Engineer: How does a small helical protein grip a surface that mixes histidines and charged side chains with nonpolar leucine and proline? That is the problem posed by this site on an archaeal GTP-dependent dephospho-CoA kinase.

The target sequence is: MKIYCLPDELKSELRKLHGELYRGDGQDTARQIIKDLKNPAKIITVGDIVTFNLLNAGIVPDISFVDDRTKRIPAADHILHGTKHPRFRTITVENPPGILTEGLLHEVSKAMDSDNPVRIFVKGEEDLAALPAIAMAPLSSVVIYGLPDEGAVVVKVTQDKKKEIQSLIDKMKCKEENNGTSDHQR

The starting minibinder, 88 residues long, is: MEYTRQELLGKAFKLFSYLQYMAEEIEKYPDPEYEAELVEEAREIRRELLQALEDSGVSKEDIYAEFRELYGDEFYDEFMELIERYVN

Structure prediction before any mutation:
Amino acid sequence: MKIYCLPDELKSELRKLHGELYRGDGQDTARQIIKDLKNPAKIITVGDIVTFNLLNAGIVPDISFVDDRTKRIPAADHILHGTKHPRFRTITVENPPGILTEGLLHEVSKAMDSDNPVRIFVKGEEDLAALPAIAMAPLSSVVIYGLPDEGAVVVKVTQDKKKEIQSLIDKMKCKEENNGTSDHQR
Amino acid sequence: MEYTRQELLGKAFKLFSYLQYMAEEIEKYPDPEYEAELVEEAREIRRELLQALEDSGVSKEDIYAEFRELYGDEFYDEFMELIERYVN
């Protein structure tokens, strides 16, 4: 099974993954984002809080990635519950922290071809899903993710952005997966 | 502040989703003080919806009818029952 791993030297490059930052309170930022959208091909959210806020502002994303990471926030159970919208078809995928699994990549690809909204519940960590979402989404799509304590970032999917992100994904190819950690046989 | 129909439907969904969550919590953790906290939050969410409807010149009957059309009778009936029971 092919796995993409985030090496430490690429963490700062991911912080440079730039779109337009909308600062402020979740509901106010969601309304501002919605007003600024110009018929995107797809709306994709990464994270429980951004998904919750868009849904409460009347937008059902075409694809949402959620997990139970909101347990870091007191009273977060209602936020995760609030991502369960009647229009979503929910699928579950495992994605341990710091990696992109082949299973997650496969489900992202399938979701891009779906005619109906898909909620991808990630057992593990969903943060890195923004990368394949940008790489695979149709041009003019938007990928929206949260920055803790700052707000939400809106990434417009352009050809240049897709190339930039694919280059980052290519650098993530796991060196350890193909070798099976050969020194561990002791 | 004036809201679009999409935004008003989102506020209605927020109320519905919170009422579902609250009903599950009350059943799982029967505690009058906790229940009172949950109900007060639900009432605040309902007040926000009603204020947004008033500001926008839209009736709650119209928004609830749109909720029914989009999400179906089963979810609509549940929504109306939860409102009646907890935040009427």

Analyst: All structures and binding outcomes here come from computation, not experiment. The binder's first helix runs along the target from Gly58 and Asn56 to His78 and His81, while its third and fourth helices approach the target loop around Pro86. Each candidate is built on and compared with the reference, meaning the best design so far.

Engineer: What does S17M do to the starting design?

Analyst: It is predicted to weaken binding greatly. Binder Ser17, in the first helix, hydrogen-bonds to target His81. Methionine lacks the hydroxyl and probably needs more room than is available, and the binder no longer has a reliable placement.

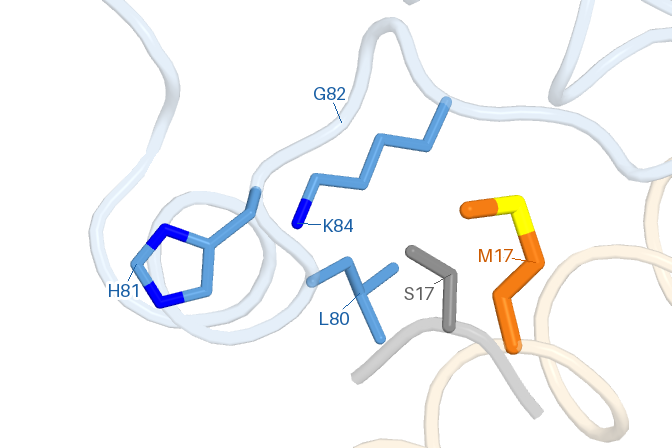
S17M is shown with the old side chain gray, the new one orange, and target residues including His81 and Gly82 blue. Only one of the repeated predictions is pictured each time, with dashes for its possible hydrogen bonds; some don't hold up in repeat predictions, and the text doesn't count them.

Engineer: How does E2K+F75R fare?

Analyst: Predicted binding is far weaker, with no dependable model of the complex. Binder Glu2, in the opening loop, has no lasting target contact, whereas Phe75 in the fourth helix rests against target Pro86. Putting a charge beside that nonpolar ring is a plausible cause, though the substitutions are not separated here.

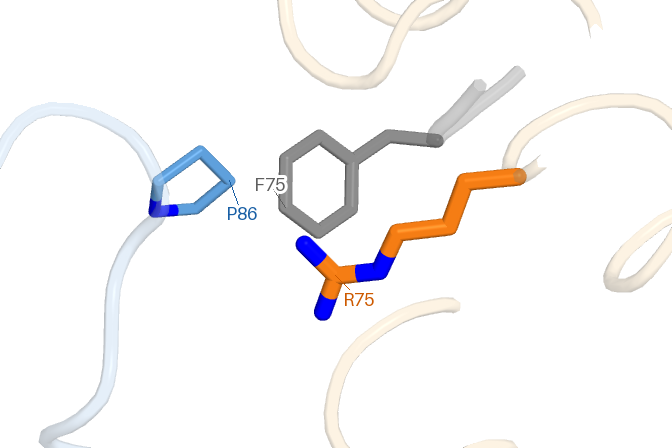
F75R is overlaid on the reference pose beside target Pro86.

Engineer: And the charge reversal K11E?

Analyst: This is expected to weaken binding sharply. Binder Lys11, in the first helix, only grazes target Asn56, yet with glutamate the binder's position becomes uncertain. So light a contact does not explain so large a loss.

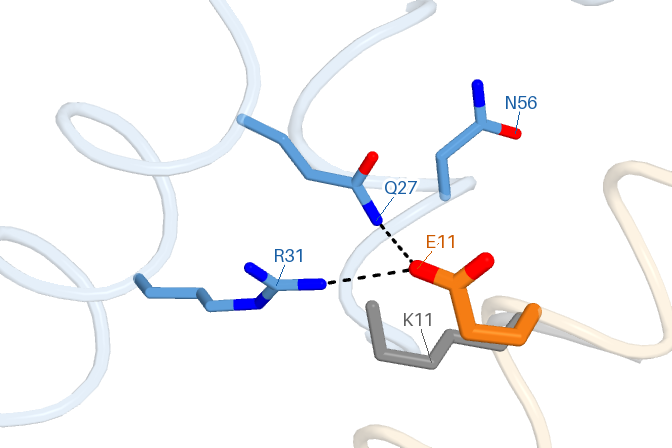
K11E appears with target Gln27, Arg31 and Asn56.

Engineer: What about K14S+S17Q+E24G, all in the first helix?

Analyst: Together they are predicted to weaken binding severely. In the reference, binder Lys14 lies against target Asn56, Ser17 hydrogen-bonds to target His81, and Glu24 just reaches that histidine. The candidate has no clear bound arrangement. A shorter side chain at 14, crowding at 17 and a helix-loosening glycine could each contribute.

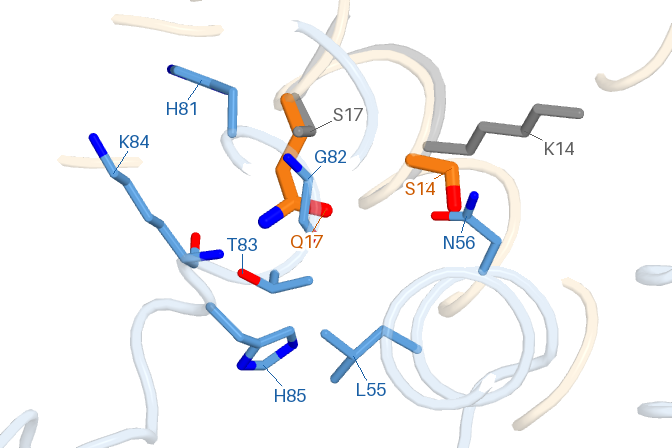
S17Q and K14S are laid onto the reference pose near target Asn56, His81 and Gly82.

Engineer: What comes of E2K+F67E+F79I?

Analyst: It is predicted to strengthen binding and becomes the reference. These binder positions, in the opening loop, third helix and fourth helix respectively, make no stable target contact before or after. Elsewhere, binder Leu70 now meets target His85 and Pro86, while binder Tyr71 loses its hydrogen bond to His85 and its packing with His85 and Arg87. Replacing the phenylalanines may let the later helices settle differently, but no single substitution can take the credit.

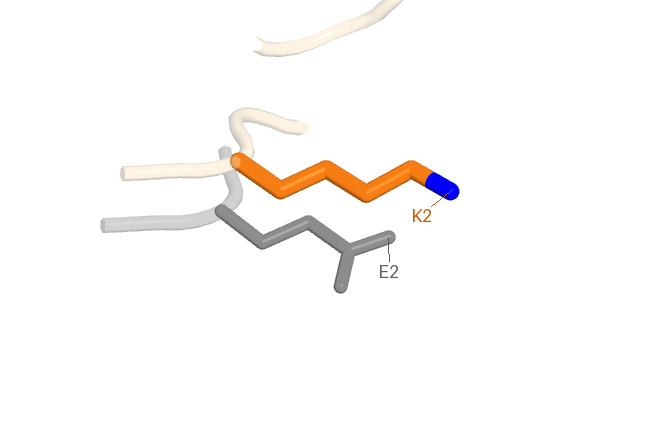
E2K is shown with no target residue near enough to draw.

Engineer: How does K11M+S17T compare with that reference?

Analyst: Modelled binding weakens markedly. Binder Thr17 keeps the backbone hydrogen bond to target His81, and Met11 brushes target Arg31 as well as Asn56. However, Arg31 loses its packing with binder Met1 and Tyr3 and its salt bridge with binder Glu7. Methionine may disturb that cluster, or threonine's extra methyl may shift the helix.

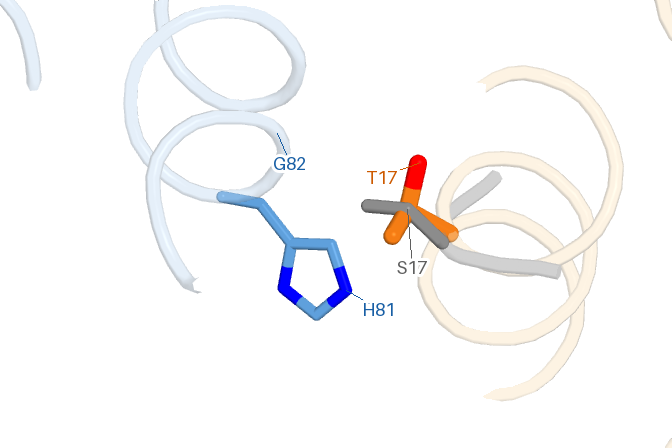
S17T sits beside target His81 and Gly82.

Engineer: What happens with Q6F+E24F?

Analyst: The pair is predicted to weaken binding greatly, leaving the complex unresolved. Binder Gln6, early in the first helix, touches target Gly58 and hydrogen-bonds to its backbone, which phenylalanine's side chain cannot do. Binder Glu24 only skims target His81, so a ring there may find little to cover. Either change could be responsible.

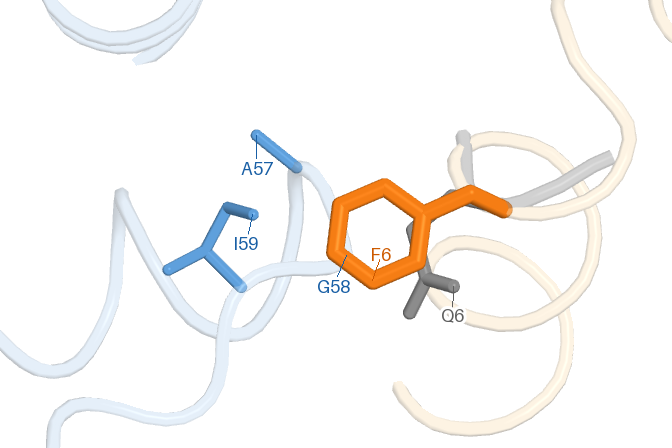
Q6F is superimposed on the reference pose with target Ala57, Gly58 and Ile59.

Engineer: And F13W, one aromatic for another?

Analyst: Much weaker binding is predicted. Binder Phe13, midway along the first helix, nestles among target Leu55, Gly82, His85 and Pro86. With tryptophan the binder cannot be placed with confidence, suggesting that the larger ring system fits this hollow poorly.

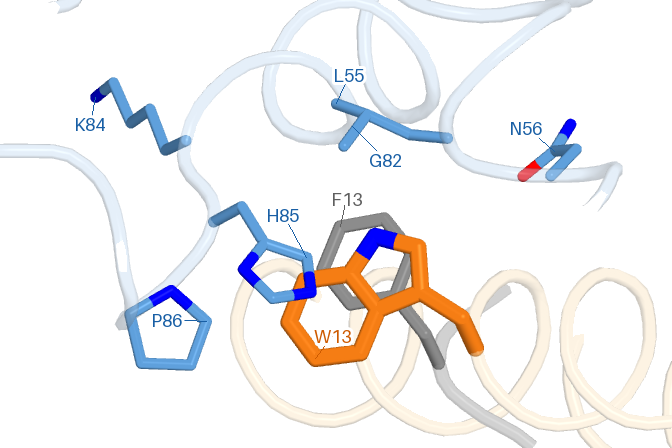
F13W is shown among target Leu55, Gly82, His85 and Pro86.

Engineer: What does Q20E do?

Analyst: It strengthens predicted binding and is carried forward. Binder Gln20, in the first helix, simply leans on target His81, while Glu20 keeps that contact and adds a hydrogen bond. A carboxylate is a good acceptor for a histidine ring's NH, which probably explains the gain from a side chain of nearly the same size.

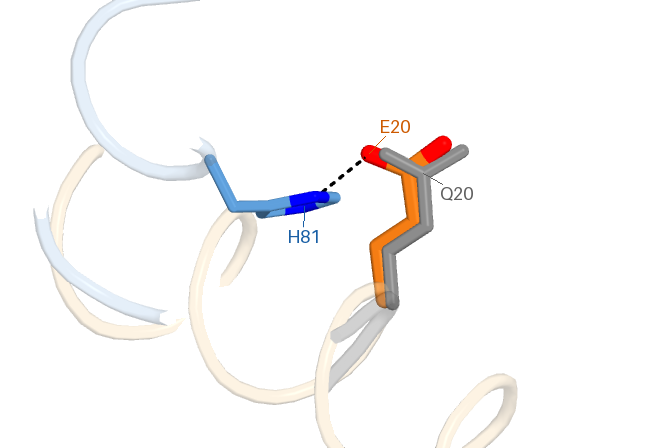
Q20E appears next to target His81.

Engineer: How about F13W+K14G?

Analyst: That combination is predicted to weaken binding. Binder Trp13 keeps phenylalanine's contacts with target Leu55, His85 and Pro86, reaches Lys84 and hydrogen-bonds to the Gly82 backbone. But binder Gly14 scarcely meets target Asn56, where lysine lay against it. Binder Ser17 and Glu20 also lose hydrogen bonds to target His81, and binder Leu70 leaves His85. The local gains apparently fail to offset the wider losses.

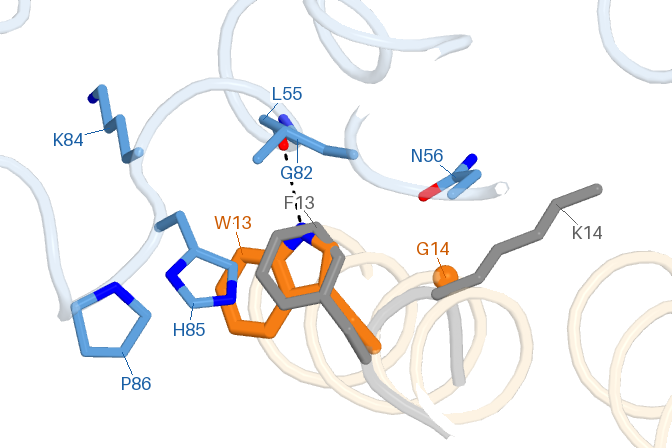
F13W and K14G are shown with target Leu55, Asn56, Gly82, Lys84, His85 and Pro86.

Engineer: And F13M by itself?

Analyst: Computed binding falls steeply, and no trustworthy bound structure emerges. Methionine is nonpolar, but its flexible chain presumably cannot replace the broad, rigid face that binder Phe13 offers target Leu55, His85 and Pro86.

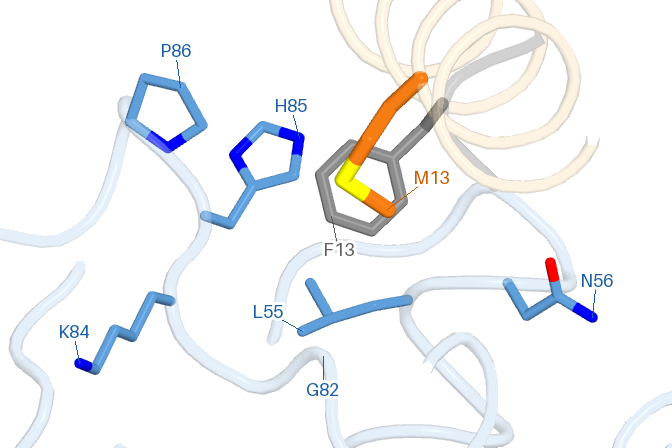
F13M is drawn near target Leu55, His85 and Pro86.

Engineer: Where does F13E+Y21Q land?

Analyst: Far below the reference in predicted binding, with its docking uncertain. Glutamate brings a charge to the partly nonpolar hollow that binder Phe13 fills. Glutamine removes the ring of binder Tyr21, which lies across target Asp77, His78 and His81 two helical turns on. Both losses may matter.

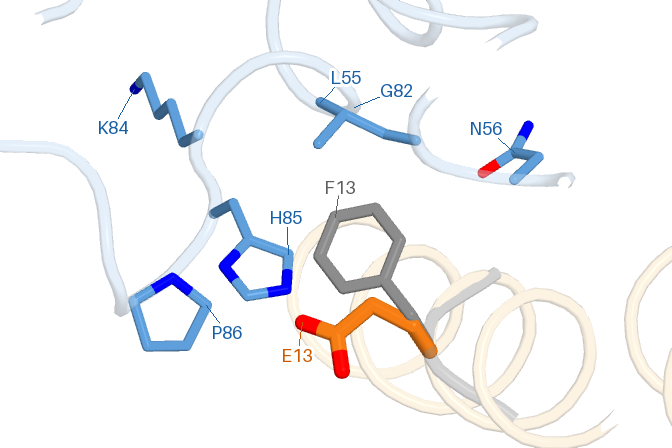
F13E is placed on the reference pose amid target Leu55, His85 and Pro86.

Engineer: What is the result for E24F+L70E?

Analyst: It is expected to weaken binding drastically, and the binder finds no settled position. Binder Leu70 covers target His85 and Pro86, where a carboxylate would probably pay for shedding water. Binder Glu24 hardly reaches target His81, but E24F also appears in another much weaker candidate, so it cannot be cleared.

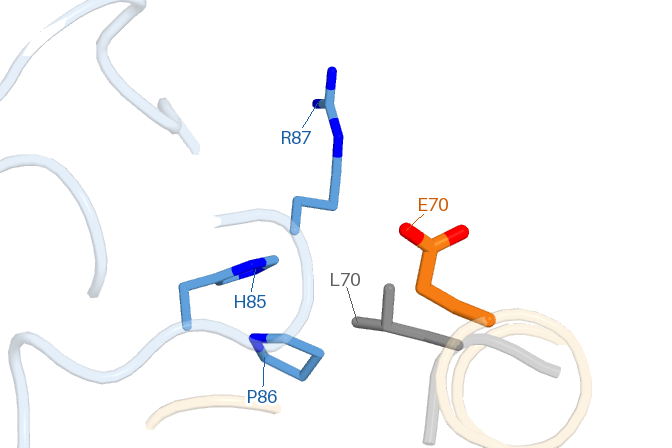
L70E is overlaid on the reference pose by target His85, Pro86 and Arg87.

Engineer: And E67M+L70M, in the third helix?

Analyst: Predicted binding is essentially unchanged, so the reference stays. Binder position 67 still has no regular target partner. Met70 keeps leucine's contact with target Pro86 but not His85, while binder Phe13 gains target Lys84. Another nonpolar side chain seems tolerable at 70, at least in this pairing.

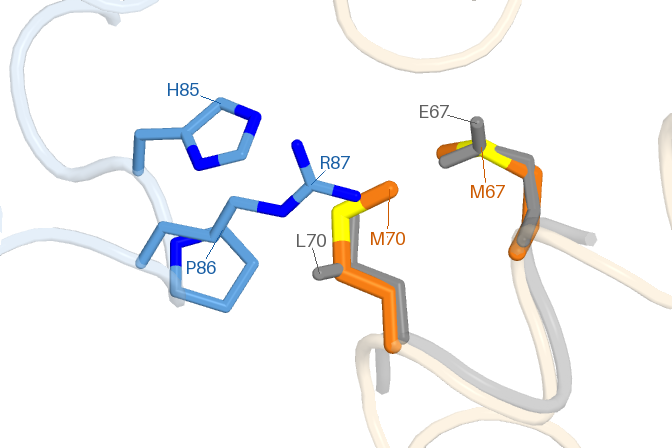
L70M and E67M appear with target His85, Pro86 and Arg87.

Engineer: What does K2E+E20D give?

Analyst: It is predicted to strengthen binding, making this the reference. Binder position 2 returns to glutamate and still only brushes target Arg31. Binder Asp20 keeps the hydrogen bond to target His81 without glutamate's packing, and Ser17 loses its backbone hydrogen bond to that histidine. The contacts alone do not explain the gain. A negative charge near Arg31 might help, as might a shorter, less flexible acid at 20.

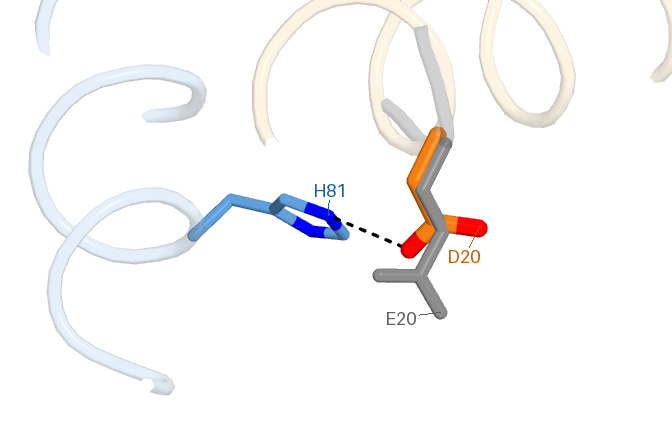
E20D is shown beside target His81.

Engineer: How does Q6I+K11H+F13Y do?

Analyst: Binding is predicted to weaken greatly, with no credible placement. In the reference, binder Gln6 touches target Gly58, Lys11 shares a backbone-to-backbone hydrogen bond with target Asn56, and Phe13 occupies its hollow. Tyrosine's hydroxyl may crowd that space, but the other substitutions could equally unsettle the helix.

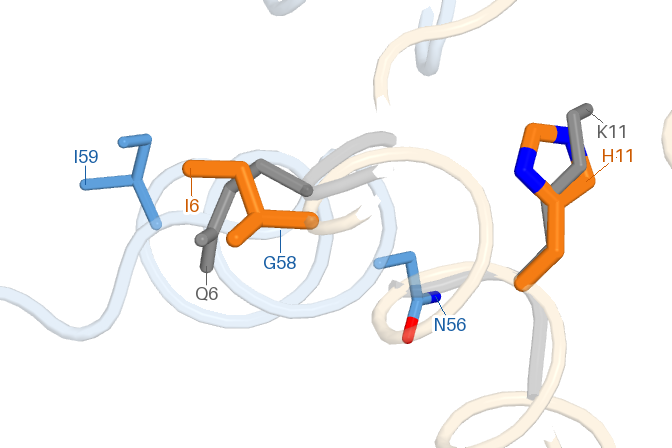
Q6I and K11H are laid onto the reference pose near target Asn56, Gly58 and Ile59.

Engineer: What about E7D+S17A+Y21E?

Analyst: A large loss of binding is predicted, and the bound geometry is unclear. Binder Glu7 forms a salt bridge with target Arg31 that aspartate may be too short to keep. Binder Ser17 now only grazes target His81 and Gly82. Binder Tyr21 lies over target Asp77, His78 and His81, with a backbone hydrogen bond to His81, so glutamate removes a ring and may be repelled by Asp77. The individual shares are unknown.

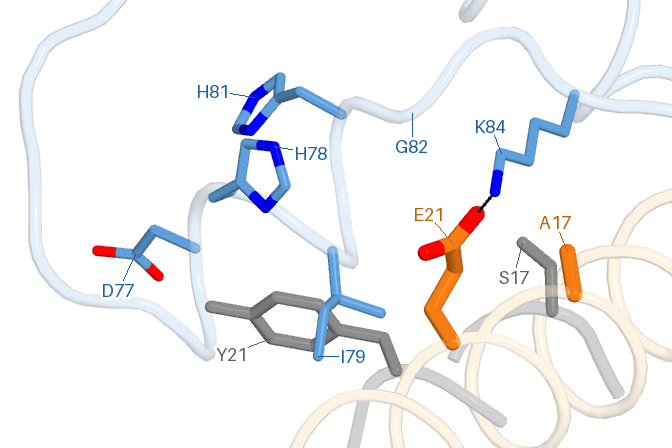
Y21E and S17A are drawn with target Asp77, His78, His81 and Gly82.

Engineer: And Y3T+F13I+L70I?

Analyst: These are predicted to weaken binding severely, leaving no well-defined complex. Threonine removes the ring that binder Tyr3 sets against target Arg31. Isoleucine branches close to the backbone, so it may fit around target His85 and Pro86 less well than binder Phe13 and Leu70 do. None of these effects is isolated.

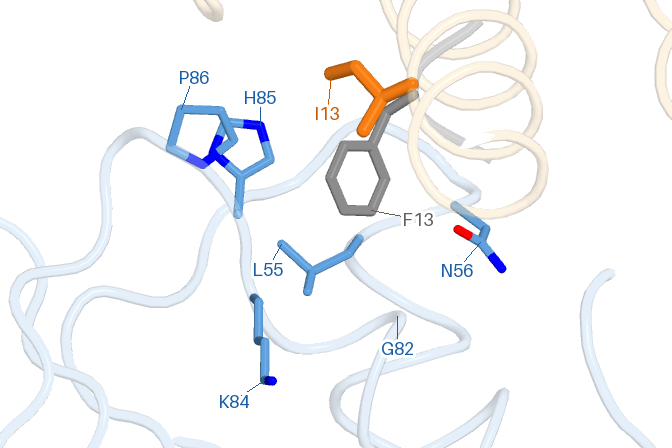
F13I is superimposed on the reference pose among target Leu55, Gly82, His85 and Pro86.

Engineer: Which design is best overall?

Analyst: The one produced by K2E+E20D. It differs from the start by Q20D+F67E+F79I and is predicted to bind far more strongly.

Its sequence is: MEYTRQELLGKAFKLFSYLDYMAEEIEKYPDPEYEAELVEEAREIRRELLQALEDSGVSKEDIYAEERELYGDEFYDEIMELIERYVN

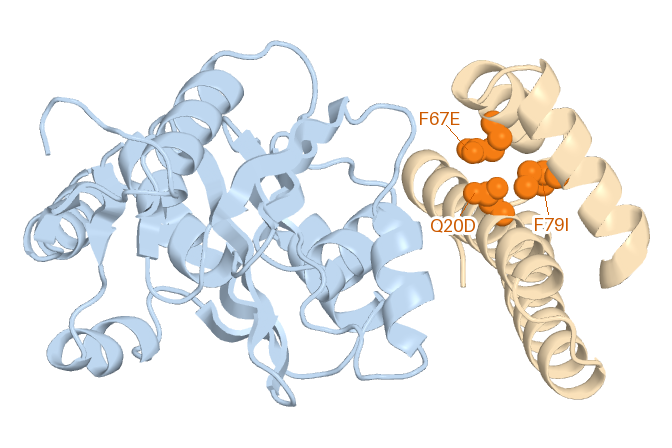
The final complex shows the target in pale blue and the binder in pale orange, with side chains that differ from the start as orange spheres.

Engineer: So what does this target want from a binder?

Analyst: The predictions favor a helix with phenylalanine at 13, seated among target Leu55, Gly82, His85 and Pro86. Both tryptophan and methionine fare much worse as lone substitutions. They also favor an acid at binder position 20 that hydrogen-bonds to target His81. Glutamate helps by itself, and aspartate appears in the best design.

With less direct support, they favor keeping binder Tyr21 over target His78 and His81, Tyr3 and Glu7 at target Arg31, Gln6 at target Gly58, and Lys14 at target Asn56. Leucine or methionine suits binder position 70, beside target Pro86. Binder Glu67 and Ile79 arrive together and may help indirectly.

The predictions argue against glutamate at binder position 11 and against enlarging Ser17. Candidates that put a charge at 13, 70 or 75, around target Pro86, also fare badly, although each carries another substitution.